# Nanobody variants against an HD-GYP domain-containing protein

The site on this HD-GYP domain-containing protein posed a mixed chemical problem. Its helices and loops set aromatic and aliphatic side chains beside polar and charged ones, so a binder had to cover greasy surface without stranding groups that need water or a partner.

Target sequence: MMNKIAPTDGLQCAGCGMDIVISYIFDGRAWCSEECALREVELNKIRDSLNTSHLALTEALSAALDIRERNTGMHSKRVACHTLLMARHFSTDEEWLRQVYWGALLHDVGKIGIPDAILLKEGRLPTAEWALMRMHPEMGKKILANVPFMNDARQIVFSHHERYDGTGYPQKLAKDDIPLGARFFAIADTLDAITSDRPYRRAGSFKQAKSEIIAGTGTQFDPVAVDLFLSLEHELSETSRLKLTQPRFYKEGEIA

Starting nanobody: DVQLVESGGGLVQPGGSLRLSCAASGFTFSSYVMGWFRQAPGKEREFIGAIFGDGSSVFYAISEKGRFTISRDNSKNTLYLQMNSLRPEDTAVYYCAKDRKGHPVLDRSKVYWGQGTLVTVSS

Predicted starting complex, target first:
């Protein structure tokens, strides 16, 4: 409910920008009328519903891809949550954080274009089949080209196999040419890969993952991203142990 | 017009201290993550640390742990870097950086930079 307050000089409506003689206070802001305040409330509800629908659809797609690879459907969500955890310690920009989450979540979306005979093959891939498998980042970029609100996410998908030293693929990007979200993703992916059960390997410890990540500093991983990983060790260890899959776009106590 | 103007550099003896300032204008200072970087002669630009818009959280590169402190005064639109126990290898041009919507301060090619202030640590 809104409260009418005595006039204050120089006050402008948060909705329409008109100078206010008598103001309505809602959500800590001044409005020229109840209609302006209620319109903003309705716009926020629509925005929140749209964001929720985008998350649900992208998470469903990533789960379907995980299941096709005979995974539990949760690998991509865990990696995306770890990637997001690192990213939100460098930015409060909700739009960028959503792009990072989507890019990490859909990193393997291009595998839909890989034949089952290659994707599901046990053992090592011959050189020709490996060359096709290495195309999935480019295939993922193409799939996401038609999703206009995922431009930065698409760049993360395209680059998620790049290595900091420039020996990755598909573009052999090095250092800061690699999207930051992809640099965080690389660490999160390694963490999940080591700490999760596989059909042919038991989960390793967080300490084993930490050692592998440190060993890759400056070659596979961005040294600053490794520094961030180490600074967040307790939180990452807890989220990994609890296998959390709920994205958190804000640090505790922050409001978008 | 985003403007970042670093100051406070100069010549200091080893073991000394120096406080750098970055005066910011042209944007709502408190809304953005700010960072400090440095570039030694012949080296790549190196990340020092970053601070959230409200000052609630600061991240430091491990190599700078314990000697440098980043702070901000949002009432003065000013970012600070306190450097203690300075060494000759800290000699560099120091830059402040502002993130850009969609591009955090570590995304170096897409952020706003100041012109830098030279710090020389020498006997």
């Amino acid at each position: 409910m809104m409260n009418k307050i005595a006039p204050t000089d120089g006050l402008q409506c948060a909705g329409c920008g008109m100078d206010i003689v008598i103001s309505y206070i809602f959500d800590g802001r001044a409005w020229c009328s109840e209609e302006c305040a209620l319109r903003e409330v309705e716009l926020n509800k629509i925005r929140d519903s749209l964001n929720t629908s985008h998350l649900a659809l992208t998470e469903a797609l990533s789960a379907a891809l995980d299941i096709r690879e005979r995974n539990t459907g949760m690998h991509s969500k865990r990696v995306a949550c770890h990637t997001l955890l690192m990213a939100r310690h460098f930015s409060t920009d909700e739009e960028w954080l959503r792009q990072v989450y989507w890019g990490a979540l859909l990193h393997d979306v291009g595998k839909i274009g890989i034949p089952d005979a290659i994707l599901l093959k046990e053992g090592r891939l011959p050189t020709a089949e490996w060359a096709l498998m290495r195309m999935h980042p480019e295939m993922g970029k193409k799939i996401l080209a038609n999703v206009p609100f995922m431009n930065d996410a698409r760049q993360i998908v395209f680059s998620h196999h790049e290595r900091y030293d420039g020996t990755g693929y598909p573009q052999k990007l090095a250092k800061d040419d690699i999207p930051l979200g992809a640099r965080f993703f690389a660490i999160a992916d390694t963490l999940d890969a080591i700490t999760s059960d596989r059909p042919y390997r038991r989960a390793g410890s967080f300490k084993q993952a930490k050692s592998e990540i440190i060993a890759g500093t400056g070659t596979q991983f961005d040294p600053v991203a490794v520094d961030l990983f180490l600074s967040l060790e307790h939180e990452l260890s807890e989220t990994s142990r609890l296998k959390l899959t709920q994205p958190r776009f804000y640090k505790e106590g922050e409001i978008a | 017009d985003v403007q970042l103007v670093e100051s406070g550099g100069g010549l200091v003896q080893p073991g000394g201290s120096l406080r750098l300032s970055c005066a910011a204008s042209g944007f709502t200072f408190s809304s953005y993550v700010m960072g400090w970087f440095r570039q030694a002669p012949g080296k790549e630009r190196e990340f020092i640390g970053a601070i959230f818009g409200d000052g609630s959280s600061v991240f430091y590169a491990i190599s700078e742990k314990g000697r440098f402190t980043i702070s901000r005064d949002n009432s003065k639109n000013t970012l600070y870097l306190q450097m203690n126990s300075l060494r000759p290898e800290d000699t560099a041009v120091y830059y402040c950086a502002k993130d850009r919507k969609g591009h955090p301060v570590l995304d170096r090619s897409k952020v706003y930079w100041g012109q830098g202030t030279l710090v020389t640590v020498s006997s």

All structures and changes in binding were computed, and none was checked by experiment. Numbering is sequential along each chain and follows no antibody scheme. Every mutation was in the nanobody, and each design was compared with the parent sequence, meaning the best up to that point.

## Phenylalanine 52 to serine, proline 104 to leucine

Mutating phenylalanine 52 to serine and proline 104 to leucine greatly reduced predicted binding. Phe52, in CDR2, had rested against target His89, Phe90, Thr92 and Lys251, and Pro104, in CDR3, against target Ser91, Trp96 and Leu180. The variant could not be placed reliably, leaving its contacts unknown.

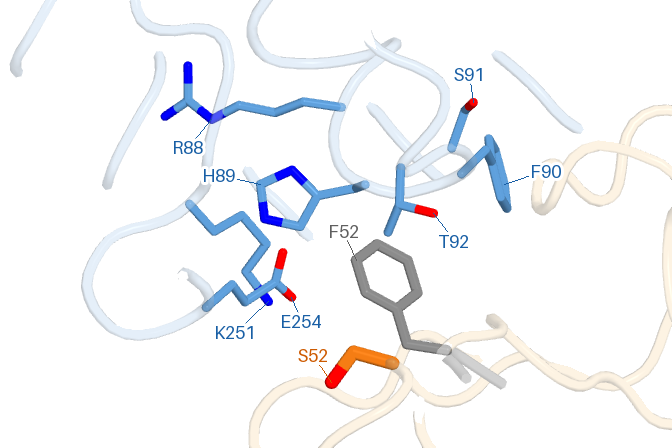
Phenylalanine 52 (gray) to serine (orange), with target residues including His89, Phe90 and Lys251 in blue. Throughout, dashed lines are the polar contacts of just the one model drawn; the text goes by what most predictions agree on, which may be fewer bonds.

## Phenylalanine 52 to asparagine, valine 105 to leucine

With phenylalanine 52 to asparagine and valine 105 to leucine, the design ranked far better and became the parent sequence. Asn52 gave up the ring's contacts. In CDR3, where valine had lacked a stable partner, Leu105 lay against target Phe90, and their backbones hydrogen-bonded. CDR1 also engaged: the Ser31 backbone bonded to target Thr92, and Val33 met target Ser91, which the binder's Pro104 released. Leucine's longer reach may have helped, though neither mutation was tested alone.

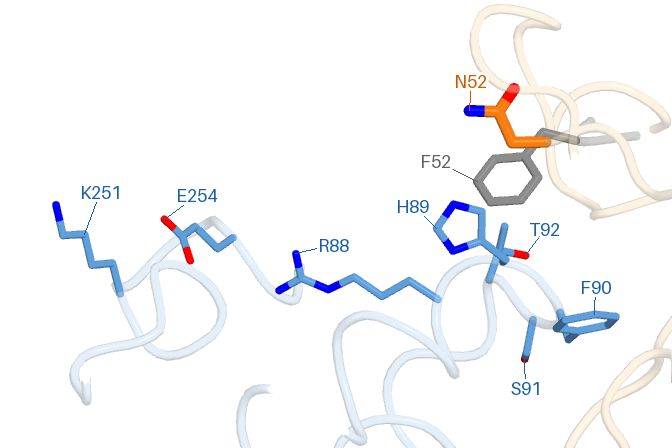
Phenylalanine 52 to asparagine, with target His89, Phe90 and Thr92.

## Tyrosine 32 to serine, valine 33 to threonine

Tyrosine 32 to serine and valine 33 to threonine, both in CDR1, left predicted binding essentially unchanged and were not kept. Ser32 lost a faint contact with target Thr92. Val33 had packed against target Phe90, Ser91 and Thr92, whereas Thr33 only grazed the first two. Threonine's valine-like shape perhaps made it tolerable.

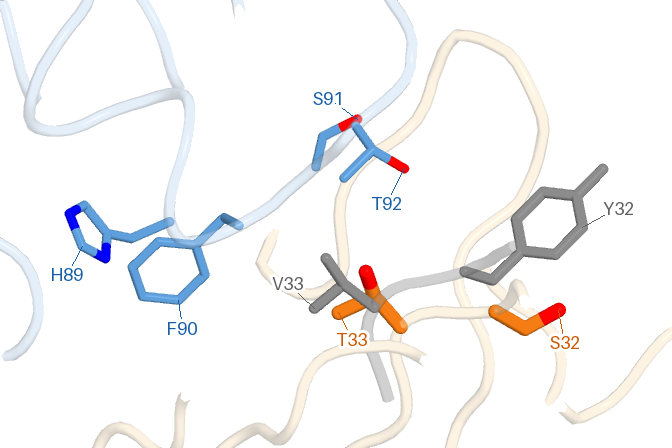
Tyrosine 32 to serine and valine 33 to threonine, with target Phe90, Ser91 and Thr92.

## Tyrosine 32 to serine, glycine 53 to alanine

Pairing tyrosine 32 to serine with glycine 53 to alanine improved predicted binding, and both were carried forward. Position 32 still brushed target Thr92 and position 53 still had no lasting contact, so the contacts did not explain the gain. Alanine may have stiffened CDR2.

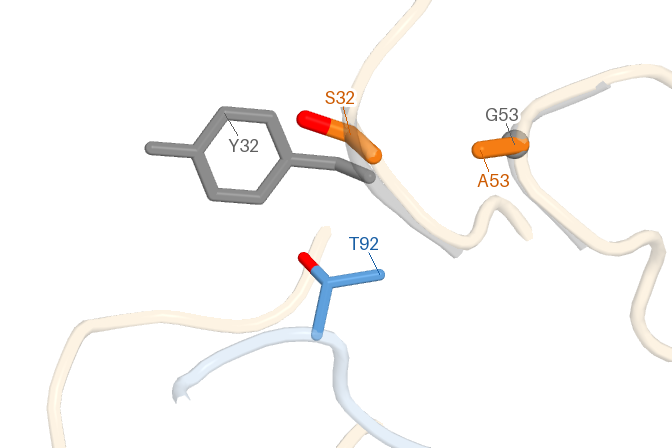
Tyrosine 32 to serine and glycine 53 to alanine, with target Thr92 and the earlier binder superimposed on the variant's pose.

## Aspartate 99 to glutamate, leucine 105 to isoleucine

After aspartate 99 to glutamate and leucine 105 to isoleucine, predicted affinity decreased. Glu99, in CDR3, kept aspartate's hydrogen bonds to target Ser91 and the Thr92 backbone, adding packing and another bond to Thr92. Ile105 retained leucine's interactions with target Phe90. No lost contact explained the decline, although isoleucine's branching near the backbone might have suited the loop less.

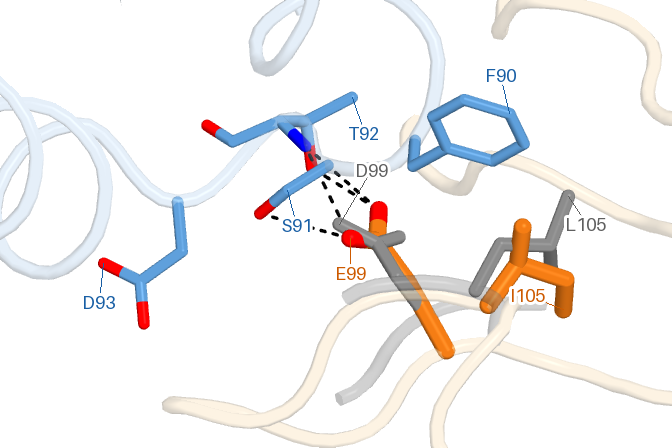
Aspartate 99 to glutamate and leucine 105 to isoleucine, with target Phe90, Ser91 and Thr92.

## Phenylalanine 59 to arginine, proline 104 to leucine

The design carrying phenylalanine 59 to arginine and proline 104 to leucine ranked far worse, with no trustworthy complex. Phe59, in CDR2, had spanned target Phe90, Val224, Asp227, Leu228 and Ser231, while Pro104 had met target Phe90, Trp96 and Leu180. Charge on a largely nonpolar patch and loss of proline's rigidity were both plausible costs.

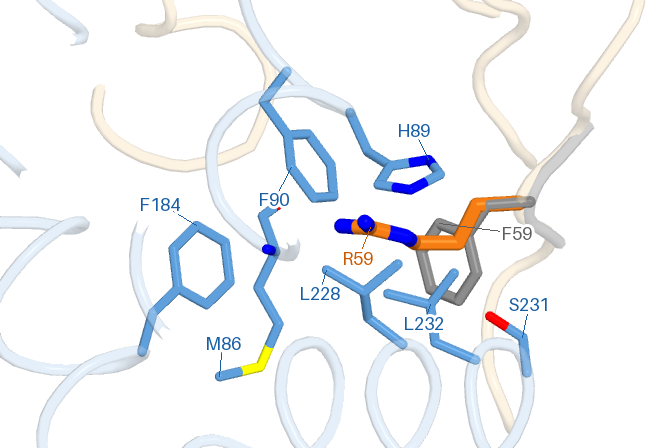
Phenylalanine 59 to arginine, overlaid on the parent pose, with target Phe90, Leu228 and Ser231.

## Serine 32 to asparagine, phenylalanine 59 to histidine

Serine 32 to asparagine with phenylalanine 59 to histidine sharply reduced predicted binding. Asn32, like serine, skimmed target Thr92. His59 hydrogen-bonded to target Ser231 and the Leu228 backbone but left Phe90 and Val224, and binder Asp99 lost its bond to target Ser91. New polar bonds apparently could not replace hydrophobic packing.

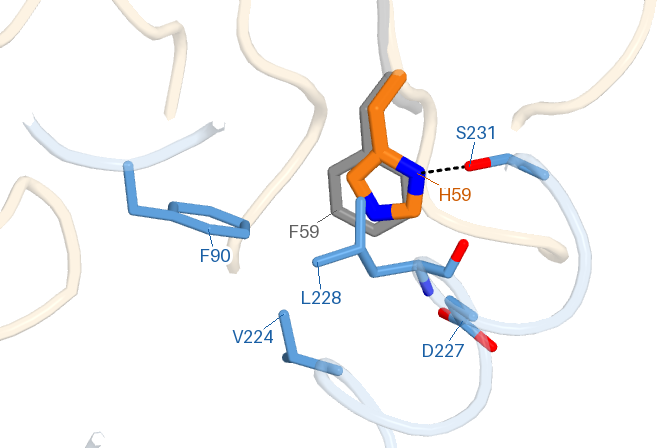
Phenylalanine 59 to histidine, with target Phe90, Val224, Leu228 and Ser231.

## Proline 104 to arginine, leucine 105 to isoleucine

Changing proline 104 to arginine and leucine 105 to isoleucine caused a large decrease in predicted affinity, and the binding geometry became uncertain. Both original residues had touched target Phe90. Arginine was probably ill suited to proline's nonpolar surroundings.

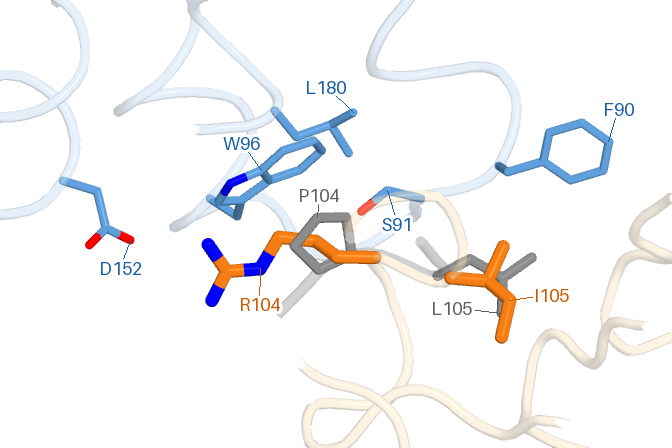
Proline 104 to arginine and leucine 105 to isoleucine, with target Phe90, Trp96 and Leu180.

## Phenylalanine 59 to glutamate, leucine 105 to glycine

Phenylalanine 59 to glutamate plus leucine 105 to glycine ranked far worse and gave no dependable placement. Two hydrophobic neighbors of target Phe90 disappeared together, and the new carboxylate may also have repelled target Asp227.

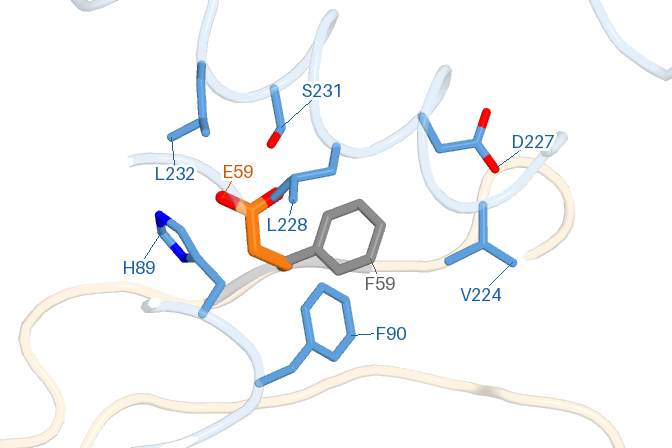
Phenylalanine 59 to glutamate, overlaid on the parent pose, with target Phe90 and Asp227.

## Valine 33 to asparagine, proline 104 to methionine

With valine 33 to asparagine and proline 104 to methionine, predicted binding was much reduced. Val33 had covered target Phe90 and Ser91, but the new contacts could not be established. Asparagine added polarity, while methionine, though hydrophobic, presumably could not shape CDR3 as proline had.

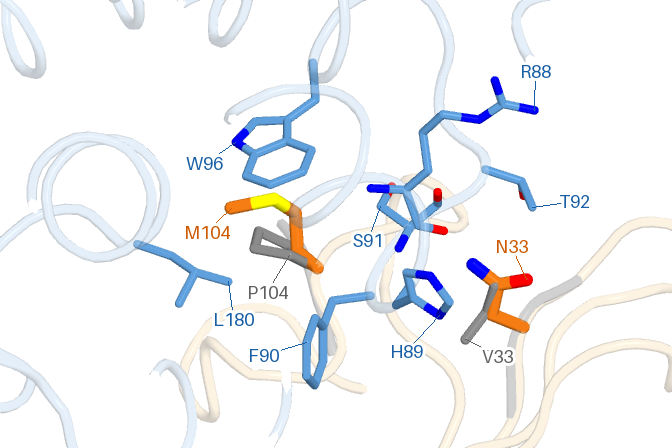
Valine 33 to asparagine and proline 104 to methionine, overlaid on the parent pose, with target Phe90, Ser91 and Trp96.

## Aspartate 99 to serine, glycine 102 to asparagine

Aspartate 99 to serine and glycine 102 to asparagine decreased predicted affinity steeply. Ser99 lost the hydrogen bonds to target Ser91 and Thr92 and merely grazed Phe90, while Asn102 preserved glycine's backbone bond to target Asp93. Serine may have been too short, though losing glycine's flexibility could also have mattered.

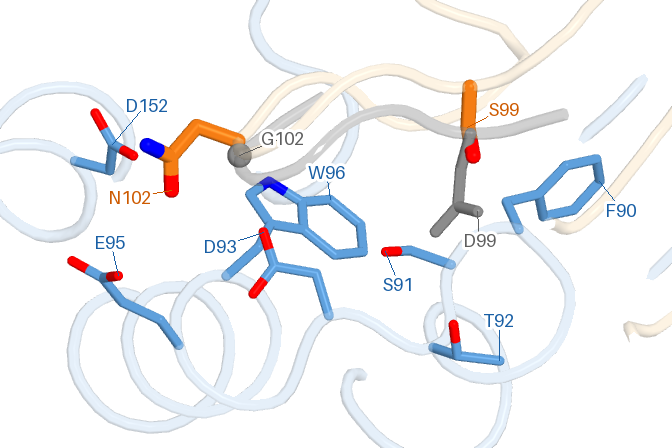
Aspartate 99 to serine and glycine 102 to asparagine, with target Ser91, Thr92 and Asp93.

## Valine 58 to threonine, arginine 108 to proline

Combining valine 58 to threonine with arginine 108 to proline gave a far worse ranking. Neither residue at 58 held the target. Pro108 removed CDR3's salt bridge to target Asp176 and may also have distorted the loop.

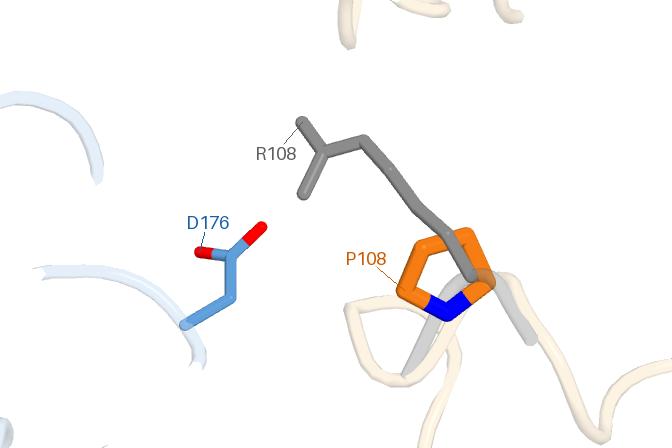
Arginine 108 to proline, with target Asp176.

## Leucine 105 to tryptophan, leucine 106 to tyrosine

Leucine 105 to tryptophan and leucine 106 to tyrosine strongly reduced predicted binding, leaving no credible bound model. Both leucines had leaned on target Phe90, with Leu106 also reaching target Leu180. Two bulky aromatics probably overfilled that space.

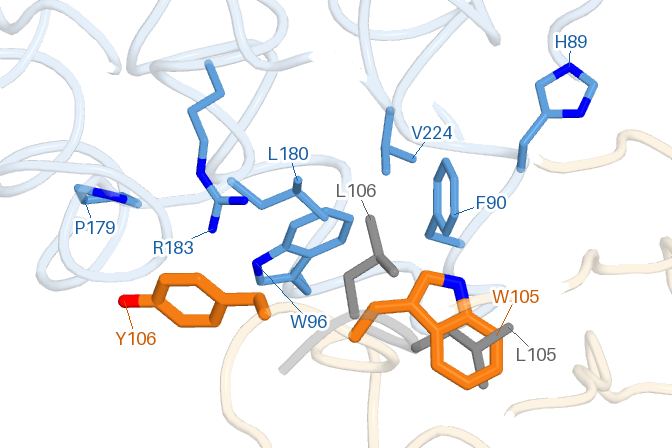
Leucine 105 to tryptophan and leucine 106 to tyrosine, overlaid on the parent pose, with target Phe90 and Leu180.

## Valine 33 to asparagine, aspartate 99 to glutamate

The design with valine 33 to asparagine and aspartate 99 to glutamate ranked far worse. Asn33 traded valine's packing for glancing contacts along target His89 to Thr92. Glu99 bonded to target Thr92, but the Ser91 bond vanished, as did binder Leu105's packing against target Phe90. The hydrophobic cluster seemed to have loosened.

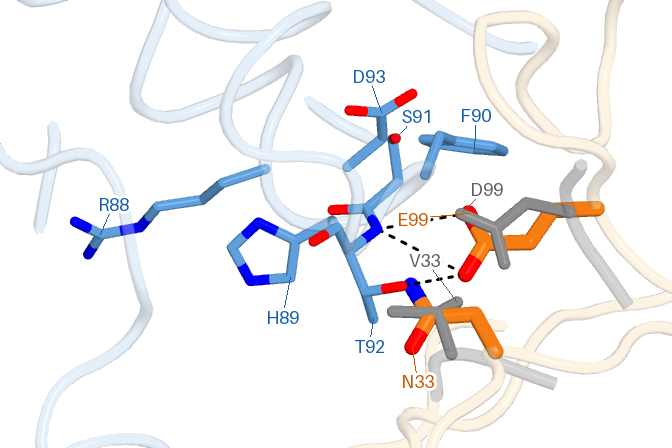
Valine 33 to asparagine and aspartate 99 to glutamate, with target Phe90, Ser91 and Thr92.

## Phenylalanine 59 to leucine, arginine 108 to glycine

Following phenylalanine 59 to leucine and arginine 108 to glycine, predicted affinity decreased greatly. Leu59 no longer reached target Val224 or Ser231, and the salt bridge to target Asp176 was gone. The nanobody shifted, gaining CDR2 contacts with target His89 and Phe90, while its Phe47 left Phe90 and its Val33 and Asp99 lost interactions with target Ser91. Weakening two anchors may have let it slide.

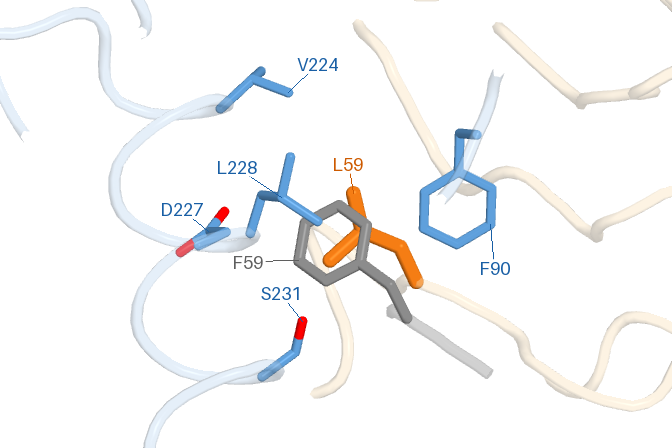
Phenylalanine 59 to leucine, with target Phe90, Val224 and Leu228.

## Serine 57 to asparagine, aspartate 99 to glutamate

Serine 57 to asparagine with aspartate 99 to glutamate improved predicted binding, and both entered the parent sequence. In CDR2, Asn57 hydrogen-bonded to target His89, which serine had scarcely reached. Glu99 kept aspartate's bonds and added packing and a bond to target Thr92, while binder Ala50 met target Phe90. Because Glu99 had also appeared in two poorer designs, any benefit from it probably depended on the accompanying residues.

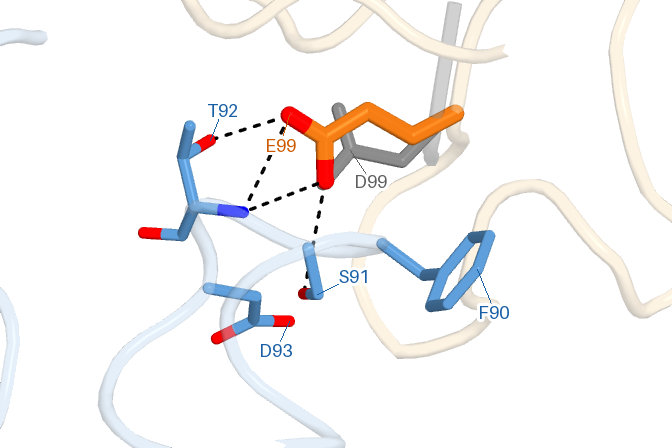
Aspartate 99 to glutamate, with target Ser91 and Thr92.

## Phenylalanine 59 to tryptophan, proline 104 to tyrosine

Phenylalanine 59 to tryptophan and proline 104 to tyrosine ranked far worse, without a well-defined complex. Both original residues had adjoined target Phe90, where larger rings may not have fitted.

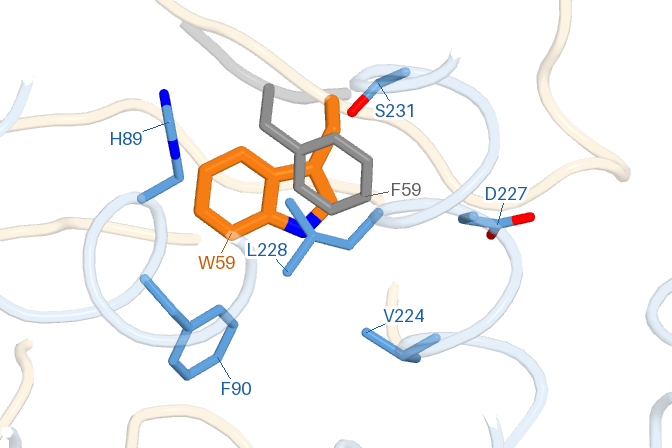
Phenylalanine 59 to tryptophan, overlaid on the parent pose, with target Phe90, Val224 and Leu228.

## The resulting design and the target's preferences

The best design carried Ser32, Asn52, Ala53, Asn57, Glu99 and Leu105, and ranked far better than the start.

Final sequence: DVQLVESGGGLVQPGGSLRLSCAASGFTFSSSVMGWFRQAPGKEREFIGAINADGSNVFYAISEKGRFTISRDNSKNTLYLQMNSLRPEDTAVYYCAKERKGHPLLDRSKVYWGQGTLVTVSS

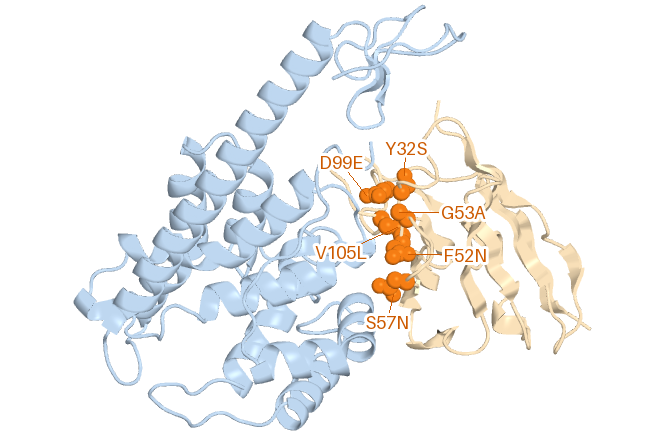
The final complex, with the target pale blue, the binder pale orange and side chains differing from the start as orange spheres.

The predictions favored a hydrophobic collar around target Phe90, built from binder Val33, framework Phe47, Ala50, Phe59, Pro104, Leu105 and Leu106. The preferred shapes were a small branched residue at 33, a phenyl ring at 59, proline at 104 and leucines at 105 and 106.

Around it, they favored polar side chains long enough to reach their partners: an amide at 57 for target His89, a carboxylate at 99 for target Ser91 and Thr92, lysine at 101 for target Asp93, and arginine at 108 for target Asp176. Backbone hydrogen bonds from binder Ser31, Ile62 and Gly102 completed the rim.

Mutations came in pairs, so individual blame remained an inference, but every design replacing binder Phe59, Pro104 or Arg108 ranked far worse. The predictions argued for keeping those three, and for avoiding charge, strong polarity or oversized rings within the collar.